Scientist: The target is a Sel1 repeat protein from Chromatiaceae, possibly just one domain of it: MPTIHFKTAMAITGFSRATLWRRIKDHPGTSETLGKPKGLRHTRIDLDSALAWAGLMLEDEDRALIPAADAGDAAAQLELGLLFLALTQPECAAHWLHLAAAQEDADAMQWLGKLSARGEGVEQDETKAIEWIKKAAEHGHVIARRQVAELGL

The starting minibinder is: MTIKEVMALYPLIFDNGYSEEAAVELLQMLKKSDDKEFQQAYKEIKKHAKVFFIQIGKPELLDEV

Here is the predicted structure of the unmutated complex.
């Protein structure tokens, strides 16, 4: 059974750090920690357990995005972010979109522009939204380039 | 249809839930274009369509585009 980092488990369940630790404590054998005993970045959680705790029933294709996104695959991070938007969980979506954008994914940048403008999963911030659209345009996003041109940015 | 018209239309379809039929027609038109900019816009707008089709409970519409 695949395992995922503690932070990834928080980002797919929407659980707080305290709630996730409580679930691990209540369900022995669902986690493992390598290296430092108290290092959260070294704790891995069973993927199927995390999904069950969150009540997430994913098709195989969508479920497979999670280990890939956890491993740093930018395309998987984008697609996982879009999945959470489709599930109406924009806070989780924003997390994955930020990771993909940090890897220069132009689609993720354009989506963060939209979310920032509307205050979905992130604080509403028109200045930040414009910054994201400009970044997407700089990275070759066609729609974002047209948005910049139309708005005189 | 120009790219400027595409830019005006797609948010009305995908953000406002205007018409699933219009969403499919727009994407099919973009997919079939020989224009390089339209082909790239297709790839970008299809990501918005994926979110929309799942939200309206019709993910199978992605197979039509």
């Amino acid at each position: 059974m695949p395992t995922i980092h503690f932070k990834t488990a928080m980002a797919i369940t929407g659980f707080s750090r305290a709630t996730l630790w409580r679930r691990i404590k209540d369900h022995p054998g669902t986690s493992e920690t390598l290296g430092k005993p108290k290092g959260l970045r070294h704790t891995r959680i069973d993927l199927d357990s995390a999904l069950a705790w969150a009540g997430l029933m994913l098709e195989d294709e969508d479920r497979a995005l999670i280990p890939a996104a956890d491993a740093g695959d930018a395309a998987a991070q984008l697609e996982l972010g879009l999945l959470f938007l489709a599930l109406t969980q924009p806070e989780c979506a924003a997390h994955w979109l930020h990771l993909a954008a940090a890897q220069e994914d132009a689609d993720a940048m354009q989506w963060l522009g939209k979310l920032s403008a509307r205050g979905e999963g992130v604080e509403q911030d028109e200045t930040k939204a414009i910054e994201w659209i400009k970044k997407a345009a700089e990275h070759g996003h066609v729609i974002a380039r047209r948005q910049v041109a139309e708005l005189g940015l | 249809m120009t790219i400027k018209e595409v830019m005006a239309l797609y948010p009305l379809i995908f953000d406002n839930g205007y018409s699933e039929e219009a969403a499919v027609e727009l994407l099919q038109m973009l997919k079939k274009s020989d224009d390089k900019e339209f082909q790239q816009a297709y790839k970008e707008i299809k990501k918005h369509a994926k979110v929309f089709f799942i939200q309206i409970g019709k993910p199978e519409l992605l197979d039509e585009v």

Colleague: All the structures and binding effects here come from computation, not measurement.

Scientist: On the binder's first helix, Met7 rests against the target's Ile143, Arg146 and Gln147. Is the Met7→Glu mutant a weaker or stronger partner?

Colleague: Apparently neither, by prediction. Glu7 forms a salt bridge with Arg146, but leaves Ile143 and Gln147 and sits near the target's negative Glu150. Gains and losses may cancel. The starting design stays our template.

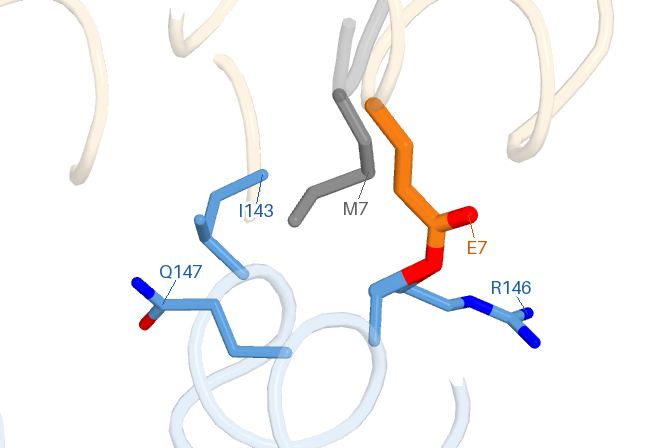
Met7→Glu beside target Ile143, Arg146 and Gln147, with the old side chain gray, the new one orange and target residues blue. Here and below, any dashes link polar atoms that lie close in one sampled model; the description keeps to bonds found in a majority of the models.

Scientist: Glu44, on the binder's third helix, lies against target residues 141–143, hydrogen-bonding to His141 and the backbone of Val142 and Ile143. What's the effect of Glu44→Met on binding?

Colleague: Strongly negative, in the prediction. No reliable bound arrangement emerges. Methionine cannot reproduce a carboxylate's hydrogen bonds, so the binder probably loses an anchor.

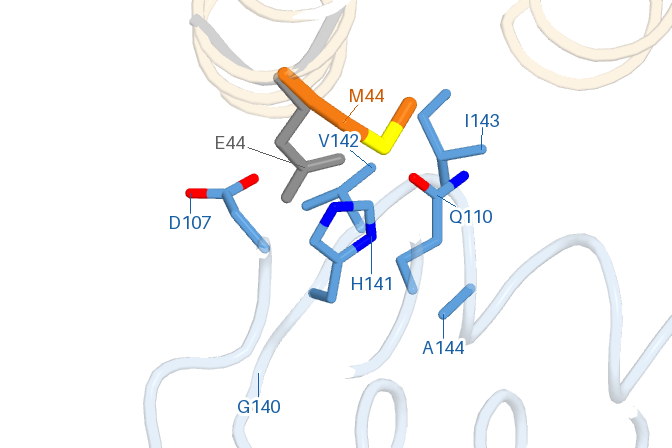
Glu44→Met, laid onto the earlier pose, near target His141, Val142 and Ile143.

Scientist: Binder Ile45 touches target Ile143, while Lys47 lies along Leu78 and Leu82 and pairs with Asp107. Does Ile45→Val/Lys47→Glu leave affinity intact?

Colleague: No, predicted affinity drops sharply, and the binder's placement becomes uncertain. Glu47 might repel Asp107, and valine has less reach, but their effects can't be separated.

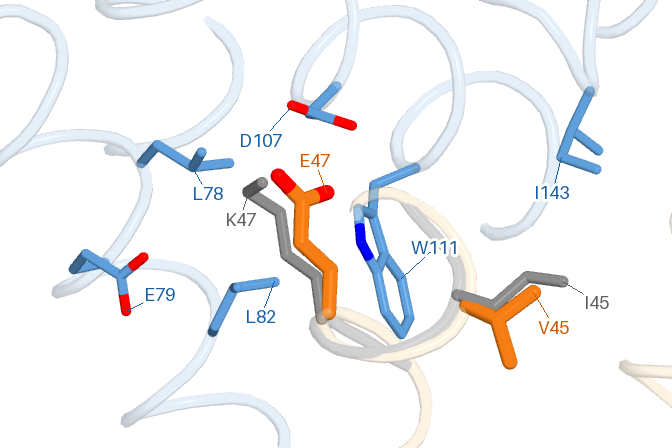
Ile45→Val/Lys47→Glu, laid onto the earlier pose, with target Leu82, Asp107 and Ile143.

Scientist: Take that Ile45 contact with target Ile143 alone. After Ile45→Met, how well does the binder bind?

Colleague: Probably about as well as before. Met45 still meets Ile143, one hydrophobic side chain apparently standing in for another here. We keep isoleucine.

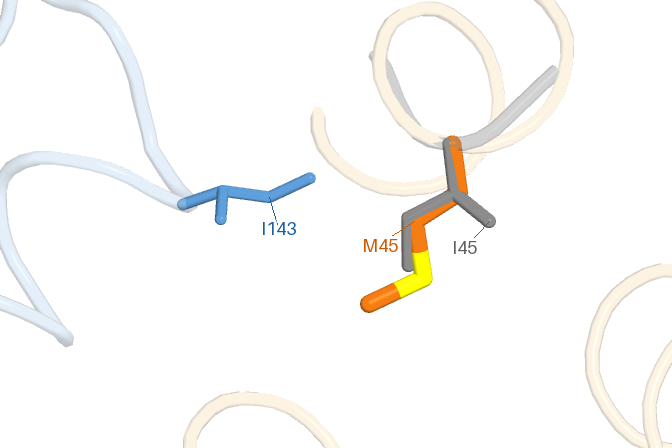
Ile45→Met next to target Ile143.

Scientist: Asp15, on the binder's first helix, makes a salt bridge with target Lys114. After Asp15→Ile, is binding more or less avid?

Colleague: Less avid, the model suggests. Ile15 only grazes the target's Arg118, and the binder's Tyr10 and Glu44 lose hydrogen bonds to Gln110 and His141. A greasy side chain seems poorly suited to this positive patch.

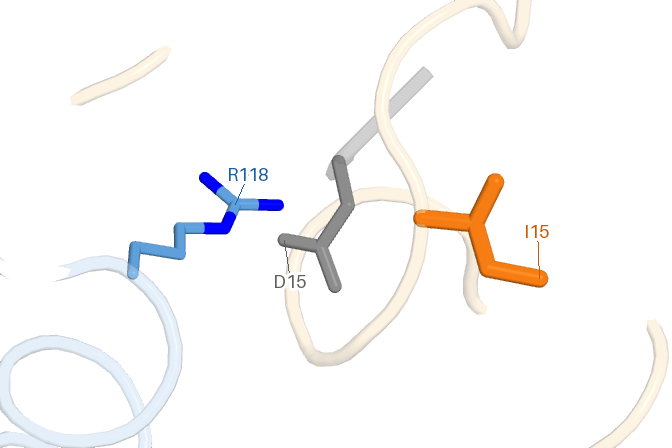
Asp15→Ile near target Arg118, with the old binder laid onto the new pose.

Scientist: Near the binder's N-terminus, Ile3 leans on target Arg146. Is binding worse or better with Ile3→Arg?

Colleague: Predicted to be worse. Arg3 gains a salt bridge with target Glu150, but binder Met7 loses its contacts with Ile143, Arg146 and Gln147. The first helix seems to shift, and the new contacts evidently don't compensate.

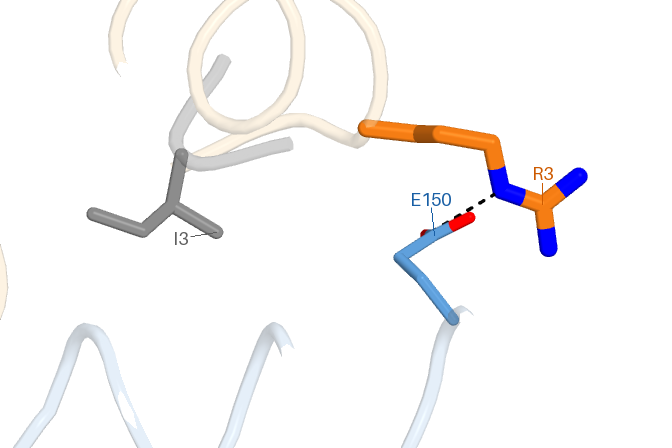
Ile3→Arg near target Glu150, with the old binder laid onto the new pose.

Scientist: Binder Glu44 holds target residues 141–143, and Gln55 hydrogen-bonds to Leu85's backbone and touches Ala86. Is Glu44→Pro/Gln55→Ser a weaker or stronger partner?

Colleague: Much weaker, computationally. Pro44 keeps only a contact with Ile143, and Ser55 hardly reaches Ala86. Both sites lose their hydrogen bonds, and proline may also distort the helix.

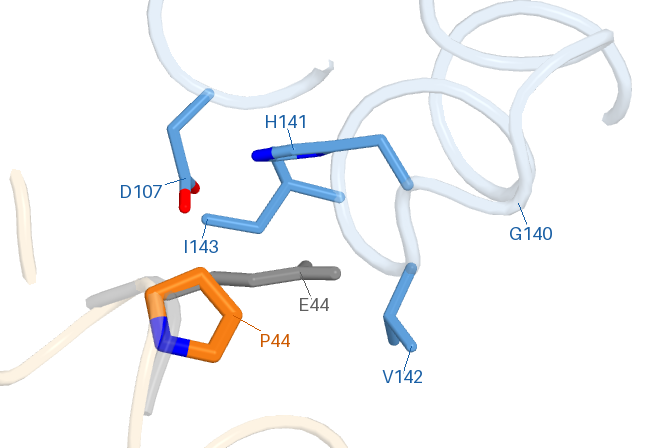
Glu44→Pro near target His141, Val142 and Ile143.

Scientist: Binder Asp15 pairs with target Lys114, and Glu37, on the third helix, pairs with Arg146 and touches Val142. What does Asp15→Ser/Glu37→Tyr do to binding?

Colleague: The predicted effect is strongly negative, with no convincing complex. Removing two acids that face positive residues could explain it, though neither mutation can be singled out.

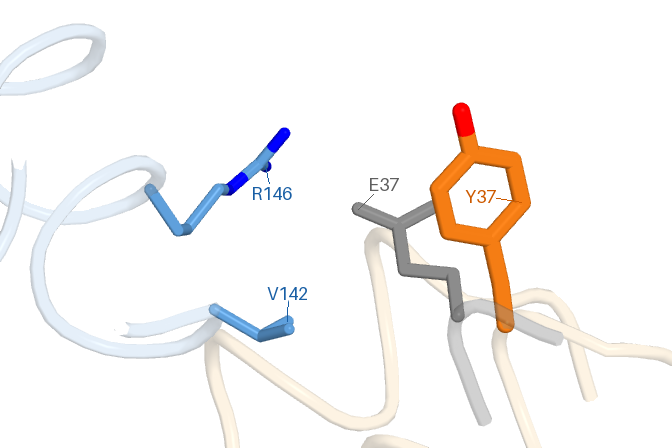
Glu37→Tyr beside target Val142 and Arg146.

Scientist: Binder Lys47 contacts target Leu78, Leu82 and Asp107, and Ile54, further along the helix, touches Ala86. Does Lys47→Gly/Ile54→Phe leave affinity intact?

Colleague: No, computed affinity drops. Phe54 reaches Ala86 and Leu87, but binder Val51 loses Ala86, and Gly47 merely brushes Leu82 and Trp111. Glycine may leave a gap and loosen the helix, or phenylalanine may crowd its neighbor.

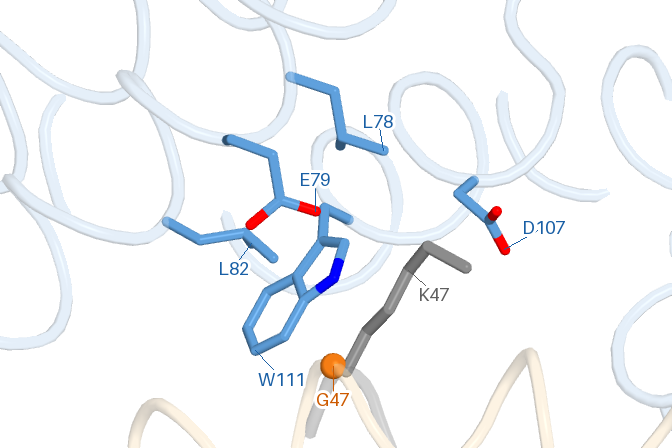
Lys47→Gly near target Leu78, Leu82, Asp107 and Trp111.

Scientist: Now Lys47 alone, with its leucine contacts and its salt bridge to target Asp107. After Lys47→Thr, how well does the binder bind?

Colleague: Far better than before, by prediction. Thr47 fits against Leu82 and Asp107 and hydrogen-bonds to the target's Trp111. A compact side chain offering both a methyl and a hydroxyl seems to suit this partly greasy, partly polar spot better than a long, charged one. This mutant becomes the template.

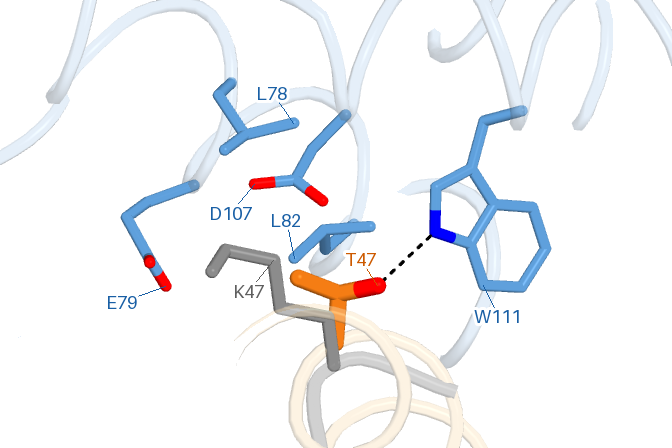
Lys47→Thr among target Leu82, Asp107 and Trp111.

Scientist: In this template, Ile45 still touches target Ile143. After Ile45→Met, is binding more or less avid?

Colleague: Less avid, according to the model. Met45 keeps Ile143, but the binder's Ile3 and Glu37 lose Arg146, with Glu37 pairing with Arg145 instead, and Tyr10 loses its bond to Gln110. The same mutation was neutral earlier, so its effect seems to depend on the background.

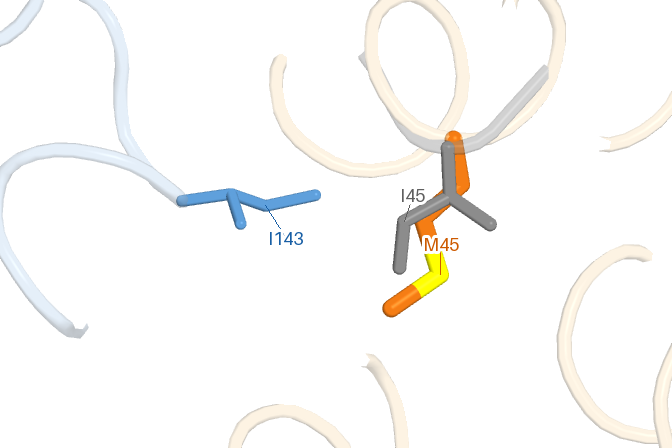
Ile45→Met beside target Ile143.

Scientist: Asn16, on the binder's first helix, has no lasting contact with the target. Is binding worse or better with Asn16→Asp?

Colleague: Neither; it's predicted to be unchanged. Asp16 makes no steady contact either, so the added charge presumably has little to act on. Asparagine stays.

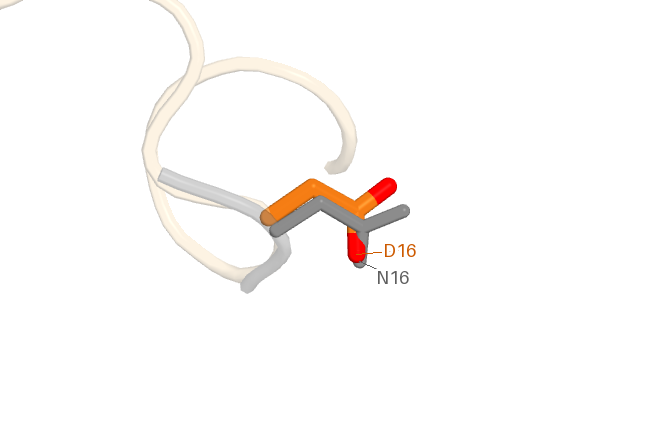
Asn16→Asp, with no target residue close enough to draw.

Scientist: Binder Glu37 touches target Val142 and pairs with Arg146, while Lys50 pairs with Glu79. Is Glu37→Met/Lys50→Gln a weaker or stronger partner?

Colleague: Much weaker, the prediction says. Met37 keeps Val142 and Gln50 hydrogen-bonds to Glu79, but both salt bridges disappear. That may be the cost, though how it divides between them is unknown.

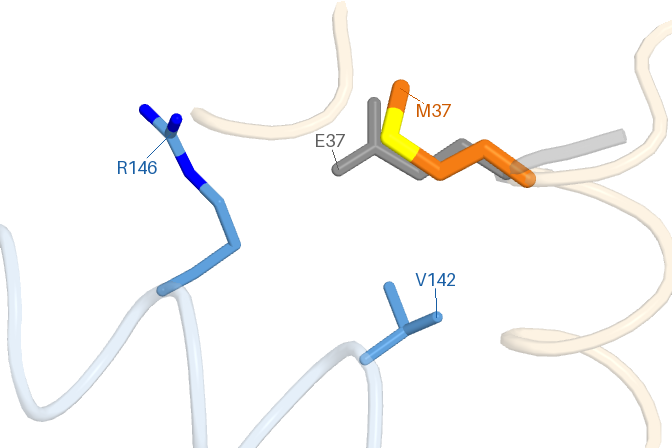
Glu37→Met near target Val142 and Arg146.

Scientist: Binder Gln55 hydrogen-bonds to the backbone of target Leu85 and touches Ala86. What's the effect of Gln55→Glu?

Colleague: Strongly negative, as computed. Glu55 keeps Ala86 but loses the hydrogen bond. Glutamine's amide can donate to a backbone carbonyl, whereas a carboxylate cannot, which likely explains why such a similar shape fares so differently.

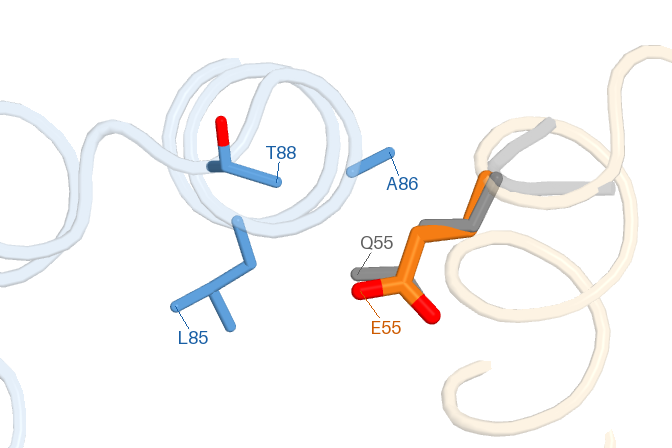
Gln55→Glu near target Leu85, Ala86 and Thr88.

Scientist: And the reverse exchange at binder Glu44, which bonds to target His141 and the backbone of Val142 and Ile143? Does Glu44→Gln leave affinity intact?

Colleague: No, predicted affinity falls steeply. Gln44 retains the same contacts, and only small losses appear elsewhere, so contacts alone don't explain it. Perhaps the charge matters, since a carboxylate accepts hydrogen bonds from backbone NH groups more strongly than an amide does.

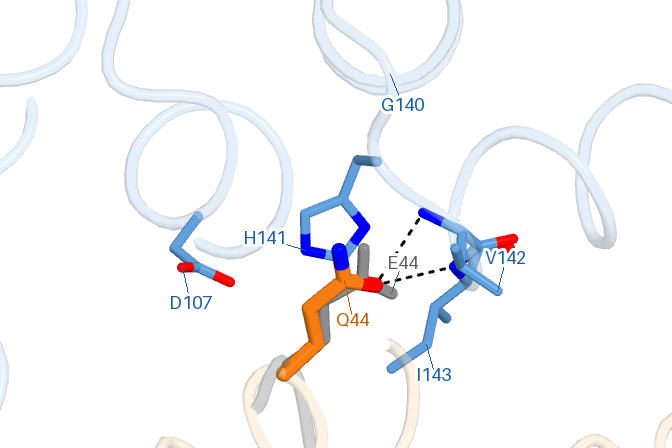
Glu44→Gln against target His141, Val142 and Ile143.

Scientist: Binder Thr47 touches target Leu82 and Asp107 and bonds to Trp111, while Gln55 bonds to Leu85's backbone. After Thr47→His/Gln55→Arg, how well does it bind?

Colleague: Probably less well than before. Arg55 preserves the backbone bond and the Ala86 contact. His47 reaches Leu78 but gives up the Trp111 bond. That loss is a plausible cause, although arginine's bulk or charge could contribute.

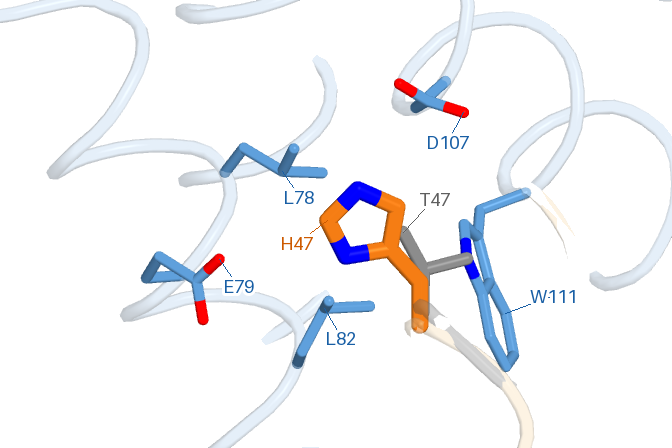
Thr47→His near target Leu78, Leu82, Asp107 and Trp111.

Scientist: Again Thr47, with its bond to target Trp111, plus Glu37, which contacts Val142 and Arg146. After Glu37→Trp/Thr47→Asn, is binding more or less avid?

Colleague: Apparently neither; modelled binding looks unchanged. Trp37 spreads over Val142, Ile143 and Arg146, while Asn47 keeps Leu82 and hydrogen-bonds to Asp107. New contacts may offset the lost salt bridge and Trp111 bond, so neither seems indispensable. The template stays.

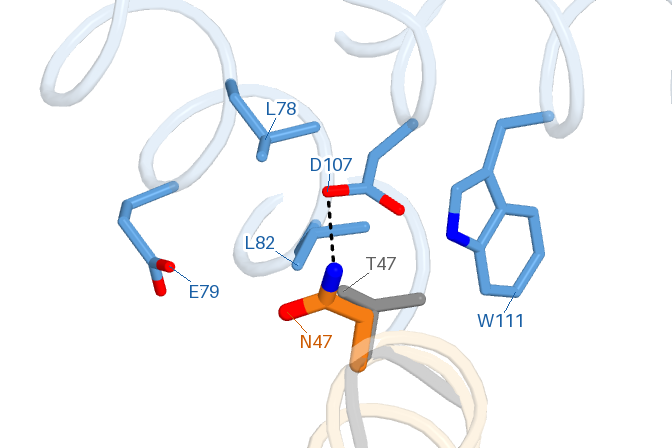
Thr47→Asn near target Leu82, Asp107 and Trp111.

Scientist: Pro11, on the binder's first helix, makes no steady target contact, and Ala41, on the third, just skims Ile143. Is binding worse or better with Pro11→Tyr/Ala41→Leu?

Colleague: Better, by prediction. Tyr11 lies against target Glu150 and hydrogen-bonds to it, and Leu41 covers Val142 and Ile143. Binder Glu37 switches from Arg146 to Arg145. Both larger side chains seem to fill unused space, so neither gets sole credit. The pair joins Thr47 in the template.

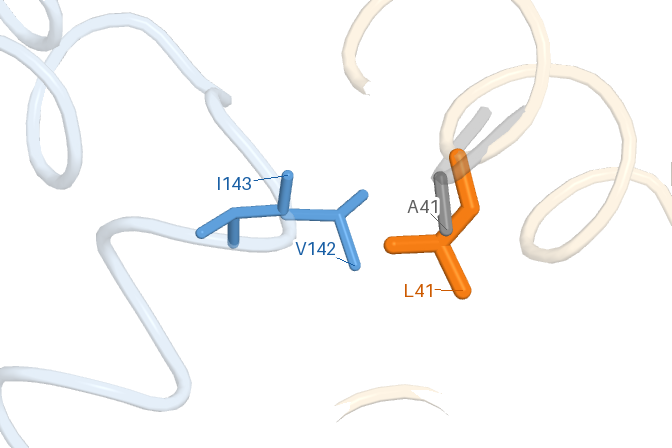
Ala41→Leu beside target Val142 and Ile143.

Scientist: Binder Phe14 lightly touches target Lys114 and Arg118, and Gln40 rests on Val142. Is Phe14→Tyr/Gln40→Trp a weaker or stronger partner?

Colleague: Much weaker, it appears from the model, which finds no dependable binding position. The added bulk could crowd the interface or disturb the binder's fold, but there are no contacts to show which.

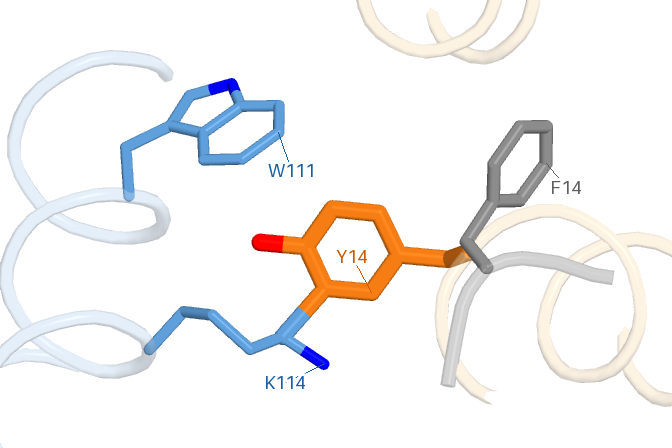
Phe14→Tyr near target Trp111 and Lys114.

Scientist: Which design comes out best overall?

Colleague: The one carrying Pro11→Tyr/Ala41→Leu/Lys47→Thr, predicted to bind far better than the start, with a confidently modelled interface: MTIKEVMALYYLIFDNGYSEEAAVELLQMLKKSDDKEFQQLYKEIKTHAKVFFIQIGKPELLDEV

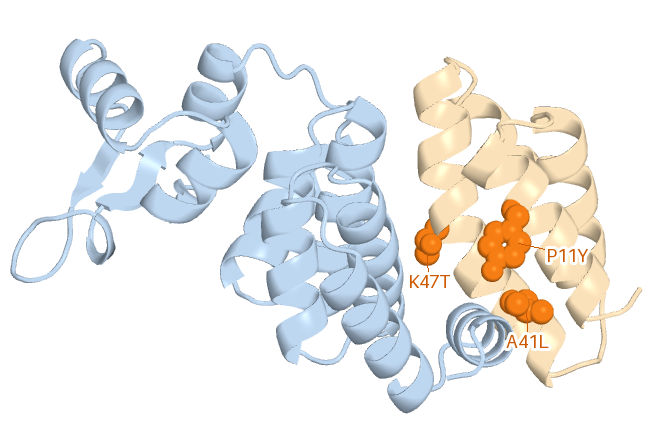
The final complex, with the target pale blue, the binder pale orange and side chains that differ from the start as orange spheres.

Scientist: So what does this target want from a binder?

Colleague: The predictions favor a third helix anchored by Glu44 at the backbone of target Val142 and Ile143, with the binder's hydrophobic Met7, Leu41 and Ile45 gathered around Ile143. Position 47 does best with a small polar residue, particularly threonine, beside target Leu82 and Trp111. Binder His48 and Val51 also cover Trp111, though they are untested, and position 55 needs a hydrogen-bond donor able to reach Leu85's backbone.

Around that core, they favor binder Asp15 facing Lys114 and Arg118, Lys50 facing Glu79, and Tyr11 reaching Glu150, although the last two are only tested alongside other mutations. Glu37 suits the target's arginines, but tryptophan is tolerated there alongside Asn47.

They argue against replacing Glu44, even with glutamine, putting an acid at 55 or a greasy residue at 15, and enlarging 14 and 40 together. A new salt bridge, as with Arg3, is no assurance of better predicted binding if existing packing is lost.